Designing a minibinder against acyl carrier protein

The target is an acyl carrier protein from Pseudomonadota, a member of the family of small proteins that shuttle growing acyl chains between enzymes. The site is a mostly helical surface where exposed hydrophobic side chains lie among acidic ones.

Target sequence: MSDTPATPLSRDQIEADLCTILTDMTTDWDLEYDEPINGETRLMADLAFESIDVVQLVVAIEGHFKKRQMHFEHLLMVDGRYVQELQVKQISEFLEKALAA

Starting binder, 89 residues: SVKRVVYYFKSEADFEDVFRDILDDVLELKKGDELEAEVRLKSPSLNAMVMRNAKRIVKRLNKSKIPYDAEAYQADDKGKIVILKIRRR

Predicted starting complex, target first:
Amino acid sequence: MSDTPATPLSRDQIEADLCTILTDMTTDWDLEYDEPINGETRLMADLAFESIDVVQLVVAIEGHFKKRQMHFEHLLMVDGRYVQELQVKQISEFLEKALAA
Amino acid sequence: SVKRVVYYFKSEADFEDVFRDILDDVLELKKGDELEAEVRLKSPSLNAMVMRNAKRIVKRLNKSKIPYDAEAYQADDKGKIVILKIRRR
């Protein structure tokens, strides 16, 4: 039996991984946005995401963290409507909870 | 080789599920393999939304670091079948 228990991913580590995923995903997008991606970055306003790009991001997240069925509808929908904007920190907060479950 | 997969798009509520499945299948492609994704729409009224998003996927894939050859088109006269052909070079 290992006496080195697995450490749960911290929100900061999850957010760092998420920023890397987003950086890799958007490298070839020819964006005018030239700041480092961080927790304040807005997917739609800063990175020019459309709805399909959010779906692509979800697929990339699931592949990276090796977890399916994280119920992203809880992040993406409020009162039966898709959100109009997302910040990176909102996604990392969601993932912290989803990965801990 | 070519993997031919049929996806059913019954309403706008299917947007996330159907396009997630397509994108998952694209990510599994090996060099030289092709996905032929046949998206069958319940109604022609869904065509504009599905075609717009299919073409955005094609645009992103053709510009990605991983070299893809991708295209999307309406395959029928009534606008109820959209094909994405995505080959990984």
């Amino acid at each position: 039996m290992s006496d080195t228990p697995a450490t749960p991913l911290s929100r900061d580590q999850i957010e760092a991984d998420l920023c890397t995923i987003l950086t890799d995903m958007t490298t070839d997008w020819d964006l005018e946005y030239d700041e480092p991606i961080n927790g304040e970055t807005r997917l739609m306003a800063d990175l020019a995401f459309e709805s399909i790009d959010v779906v692509q991001l979800v697929v990339a997240i699931e592949g990276h963290f090796k977890k399916r069925q994280m119920h992203f509808e809880h992040l993406l929908m409020v009162d039966g409507r898709y959100v109009q904007e997302l910040q990176v920190k909102q996604i990392s907060e969601f993932l912290e909870k989803a990965l801990a479950a | 080789s070519v993997k031919r997969v049929v996806y059913y798009f019954k309403s706008e509520a299917d947007f996330e599920d159907v396009f997630r499945d397509i994108l998952d299948d694209v990510l599994e492609l090996k060099k030289g393999d092709e996905l032929e994704a046949e998206v069958r729409l319940k109604s022609p009224s869904l065509n504009a939304m599905v075609m717009r998003n299919a073409k955005r996927i094609v645009k992103r894939l053709n510009k990605s670091k991983i070299p893809y050859d991708a295209e999307a088109y309406q395959a029928d006269d009534k606008g109820k079948i959209v094909i994405l052909k995505i080959r990984r070079r």

All structures and binding effects described here are computed predictions, not measurements.

At the start, the binder's first helix lies against target Ile52, Val55 and Val59, while its second presents arginines to target Glu50 and Asp53. Each step edits the current lead, meaning the best design so far, and its edits carry forward only if the variant takes over as lead.

1. By the model's reckoning, the D24Y variant is a stronger binder than the starting design. Binder Asp24, in the first helix, only grazes target Val59. Tyrosine rests against target Val59, Glu62 and Arg68 and hydrogen bonds to Glu62. The gain probably comes from covering more surface while removing a negative charge near an acidic residue. This variant becomes the current lead.

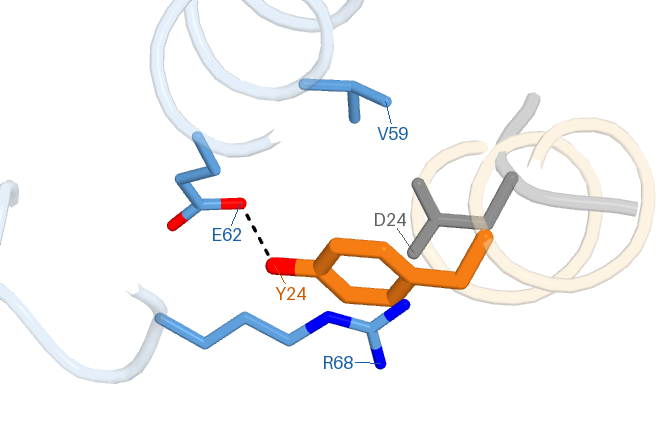
D24Y, with the old side chain in gray, the new one in orange, and target Val59, Glu62 and Arg68 in blue. The close-ups each come from a single predicted structure, whose polar contacts are dashed; some don't hold up in repeat predictions, and the text doesn't count them.

2. With I57V and R60M in place, the binder is predicted to underperform the current lead. Both edits are in the second helix. The smaller Val57 still touches target Ile52, while Met60 lies against target Gln56 instead of Trp29. Binder Asn53 also loses contact with target Ile52. Thinner packing may be responsible, though neither edit is isolated.

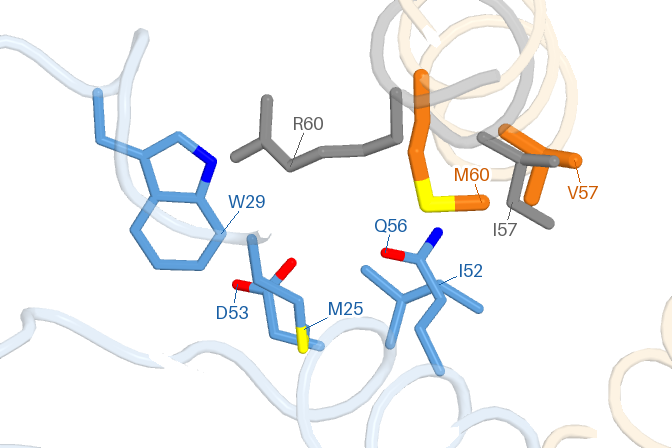
R60M and I57V near target Trp29, Ile52 and Gln56.

3. Our calculations indicate that F15Y with L23E strongly disfavors complex formation. In the lead's first helix, Phe15 contacts target Ser51 and Ile52, and Leu23 contacts target Val55, Gln56 and Val59. The variant has no reliable modelled placement. Burying a carboxylate against two valines is a plausible cost, but the added hydroxyl at position 15 could contribute.

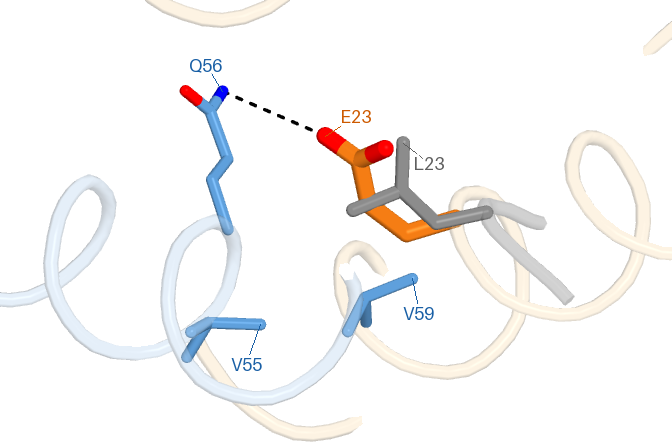
L23E beside target Val55, Gln56 and Val59.

4. The model rates the F15V and R60Y variant a much weaker binder than the current lead. These edits remove the ring lying on target Ser51 and Ile52 and replace the flexible arginine beside target Trp29 with a rigid aromatic. No convincing complex emerges, and either edit could be the cause.

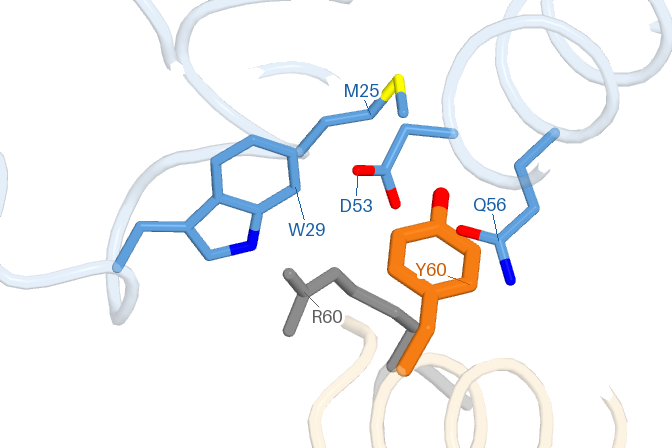
R60Y with target Trp29, Asp53 and Gln56.

5. With N53I in place, the binder is expected to fall far short of the current lead. Binder Asn53, in the second helix, sits against target Ile52. A hydrophobic replacement looks reasonable, yet the model cannot place the variant with confidence. Perhaps the amide matters, or isoleucine's shape does not fit.

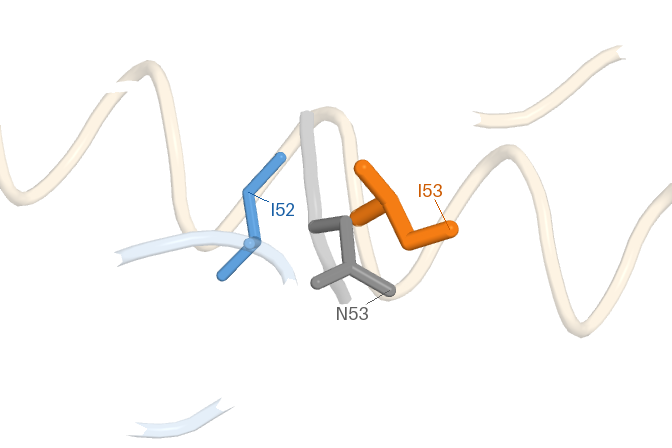
N53I next to target Ile52.

6. The calculations indicate that K65G weighs heavily against complex formation. In the current lead, this loop lysine forms a salt bridge with the target's Asp24. Glycine removes the charge and loosens the backbone, either of which might explain why no dependable bound arrangement appears.

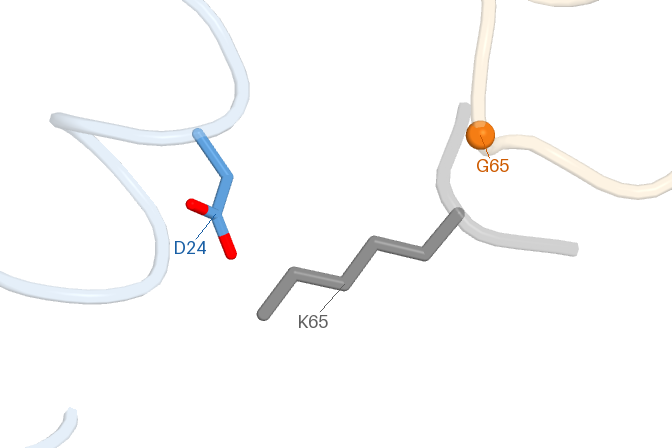
K65G and the target's Asp24.

7. By the model's reckoning, the L23A variant binds far more weakly than the current lead. Binder Leu23 spans target Val55, Gln56 and Val59, whereas the variant docks differently, with Ala23 against target Ser51 and Ile52. This suggests that leucine's bulk holds the first helix in register, a job a methyl group cannot do.

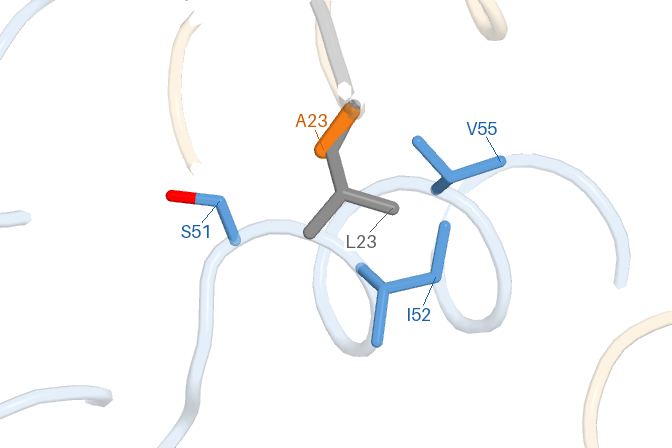
L23A with target Ser51, Ile52 and Val55.

8. Carrying L23I and Y24D, the binder is predicted to trail the current lead badly. Reverting position 24 removes the tyrosine that meets target Val59, Glu62 and Arg68, and isoleucine moves the branch at position 23 closer to the backbone. The binding mode becomes uncertain. Since the start forms a modelled complex with binder Asp24, the isoleucine probably adds a cost of its own.

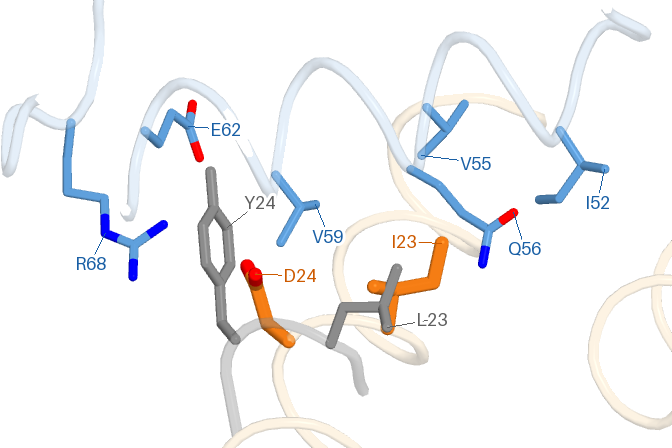
L23I and Y24D facing target Val55, Gln56, Val59, Glu62 and Arg68.

9. Our calculations indicate that R20F with R56K strongly disfavors binding. Binder Arg20, in the first helix, pairs with target Glu62. Binder Arg56, in the second, bridges target Glu50 and Asp53 while leaning on Ile52. Phenylalanine cannot form a salt bridge, and lysine may not span two acids as arginine does, but there is no trustworthy structure to check this against.

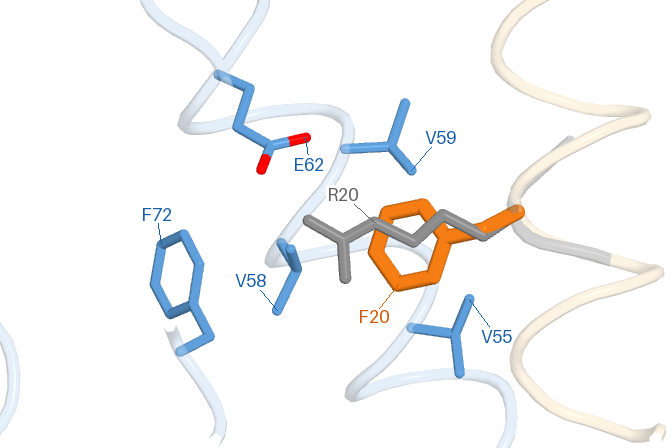
R20F near target Val55, Val59, Glu62 and Phe72.

10. In the model, the R20I variant is a weaker binder than the current lead. Isoleucine gives up the salt bridge to target Glu62 and settles against target Val55 and Val59. The added hydrophobic contact apparently does not repay the lost charge pair.

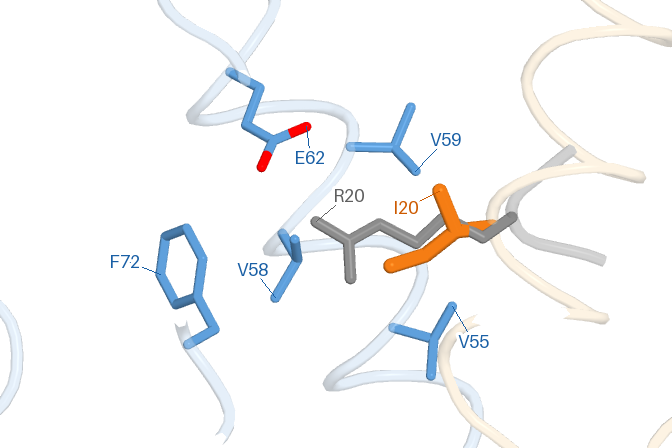
R20I with target Val55, Val59 and Glu62.

11. With R20E and Y24E in place, the binder is predicted to underperform the current lead. Both glutamates touch target Val59, and Glu24 gains a salt bridge to target Arg68. However, both sit close to target Glu62, so repulsion likely replaces the salt bridge and hydrogen bond that this acid had with the lead.

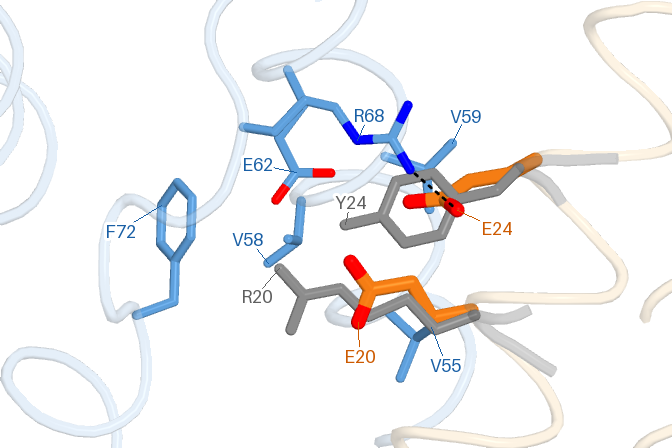
Y24E and R20E around target Val59, Glu62 and Arg68.

12. According to the calculations, R60L strongly disfavors complex formation. Binder Arg60 lies against target Trp29, and the leucine variant finds no well-defined position on the target. Leucine might suit the tryptophan, but it offers nothing to the polar target residues Asp53 and Gln56 nearby, which may be the problem.

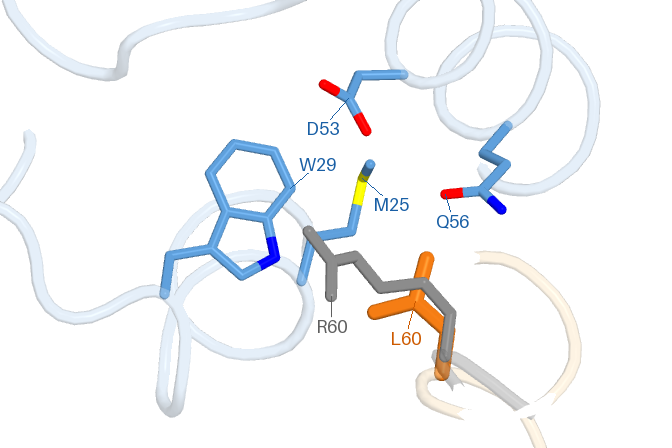
R60L among target Met25, Trp29, Asp53 and Gln56.

13. By the model's reckoning, the R60N variant is a much stronger binder than the current lead. Asparagine keeps the contact with target Trp29 and adds hydrogen bonds to target Asp53 and Gln56. Binder Lys65 also gains packing against target Asp24. A short amide that both donates and accepts hydrogen bonds seems to fit here better than a long cation. R60N joins D24Y in the current lead.

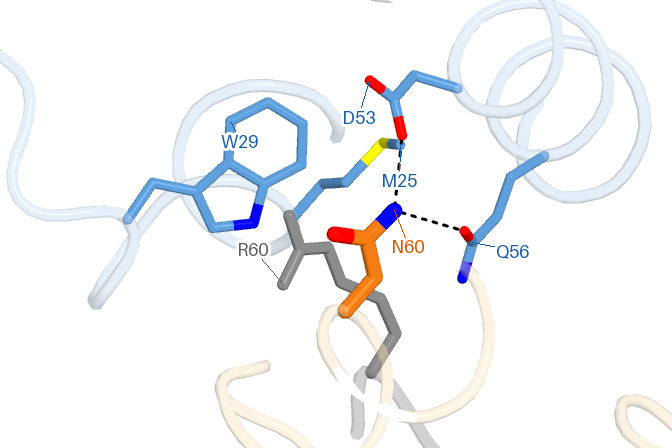
R60N among target Met25, Trp29, Asp53 and Gln56.

14. With R56E in place, the binder is expected to perform far below the current lead. The edit puts a negative charge where binder Arg56 paired with target Glu50 and Asp53. The model settles on no clear complex, consistent with two attractions turning into repulsions.

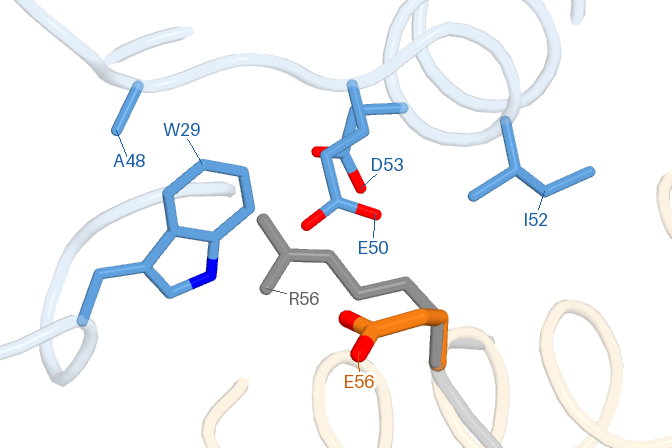
R56E beside target Glu50, Ile52 and Asp53.

15. Our calculations indicate that N60I with K63R greatly hinders complex formation. Ile60 touches target Gln56 but loses both hydrogen bonds and the contact with target Trp29. Farther along the second helix, Arg63 hydrogen bonds to the backbone of target Asp28, replacing lysine's packing there and its salt bridge to target Asp30. Binder Phe15 gains target Val55, while binder Tyr24 and Lys65 lose some packing. The missing amide is a likely cause, though K63R may share the blame.

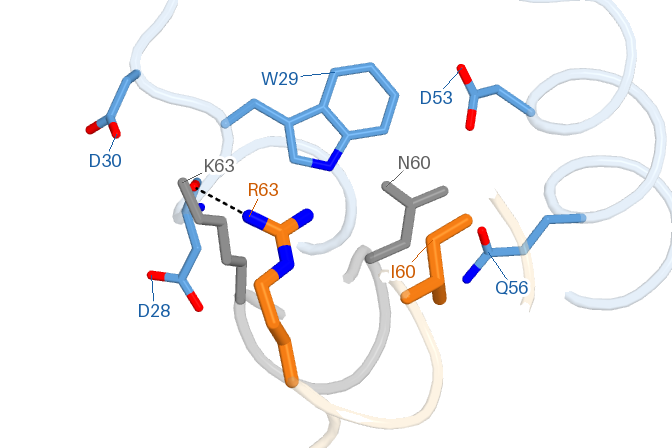
N60I and K63R with target Asp28, Trp29, Asp30, Asp53 and Gln56.

16. The model rates the F19W and R52K variant about as good a binder as the current lead. In the first helix, Trp19 contacts target Ile52 as phenylalanine did. In the second, Lys52 only brushes target Glu50, where arginine made a salt bridge. Binder Phe15 picks up target Val55, and binder Lys63 bonds to the backbone of target Asp28. The effects may be small or may cancel, and neither edit is kept.

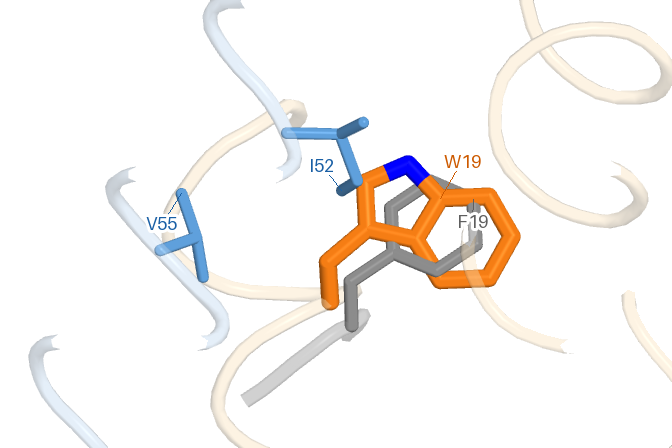
F19W next to target Ile52 and Val55.

17. With N53L and N60R in place, the binder is predicted to lag far behind the current lead. Leu53 still touches target Ile52. Arg60 stays on target Trp29 but exchanges two hydrogen bonds for a salt bridge to target Asp53. Elsewhere, binder Glu16 gains target Val55, while binder Arg20 loses both Val55 and Glu62. Undoing R60N probably explains much of the drop, leaving leucine's share unclear.

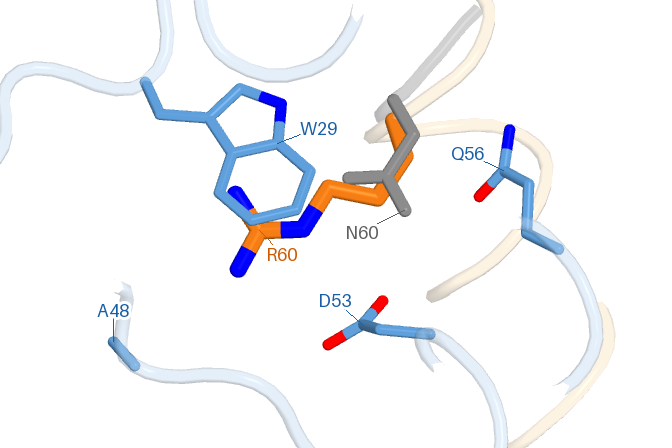
N60R near target Trp29, Asp53 and Gln56.

18. The calculations indicate that R56N strongly disfavors complex formation. Asparagine is neutral and too short to reproduce arginine's bridges to target Glu50 and Asp53, and no credible docking results. Alongside step 14, this suggests that merely avoiding repulsion here is not enough.

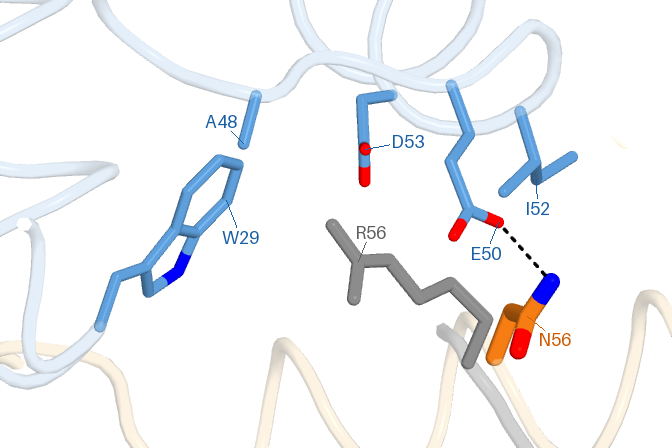
R56N beside target Glu50, Ile52 and Asp53.

19. By the model's reckoning, the E16L and I57L variant is a much stronger binder than the current lead. Binder Glu16, in the first helix, hardly reaches target Val55 and Tyr82. Leu16 nestles among target Val55, Phe72, Leu76 and Tyr82, with a backbone hydrogen bond to Tyr82. Leu57 keeps target Ile52 and adds Gln56. Binder Ala13 and Phe15 also engage target Tyr82, although binder Arg20, Tyr24 and Asn60 shed some packing. Filling the hydrophobic patch plausibly drives the gain, but neither edit is tested alone. Both are kept.

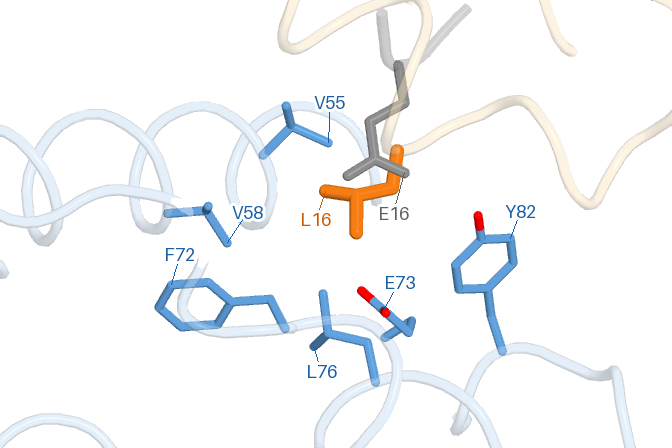
E16L with target Val55, Phe72, Leu76 and Tyr82.

The best design overall carries E16L, D24Y, I57L and R60N. It is predicted to bind far better than the start, with a confidently modelled interface.

Final sequence: SVKRVVYYFKSEADFLDVFRDILYDVLELKKGDELEAEVRLKSPSLNAMVMRNAKRLVKNLNKSKIPYDAEAYQADDKGKIVILKIRRR

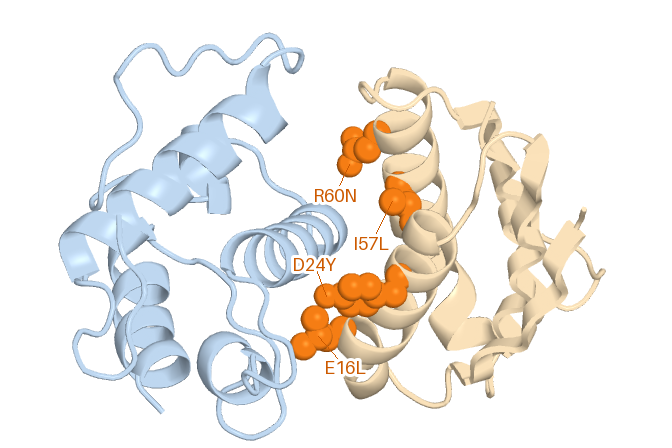
The final complex, with the target pale blue, the binder pale orange, and side chains that differ from the start as orange spheres.

Against this target, the predictions favor a hydrophobic face on the binder's first helix. Phe15 and an aromatic at position 19 cover target Ile52, Leu23 spans target Val55 to Val59, and Leu16 reaches target Phe72, Leu76 and Tyr82. Leu57 extends that face from the second helix.

Around this core, they favor specific polar partners: binder Arg20 and Tyr24 for target Glu62, binder Arg56 for target Glu50 and Asp53, and binder Asn60 for target Asp53 and Gln56. They also favor keeping the binder's loop Lys65 and its Asn53, which hydrogen bonds to the backbone of target Ile52 in the final model. They argue against placing acids opposite the target's acids, shrinking or reshaping binder Leu23, and putting hydrophobic side chains at binder positions 20, 53 or 60, even with a hydrophobic target residue close by.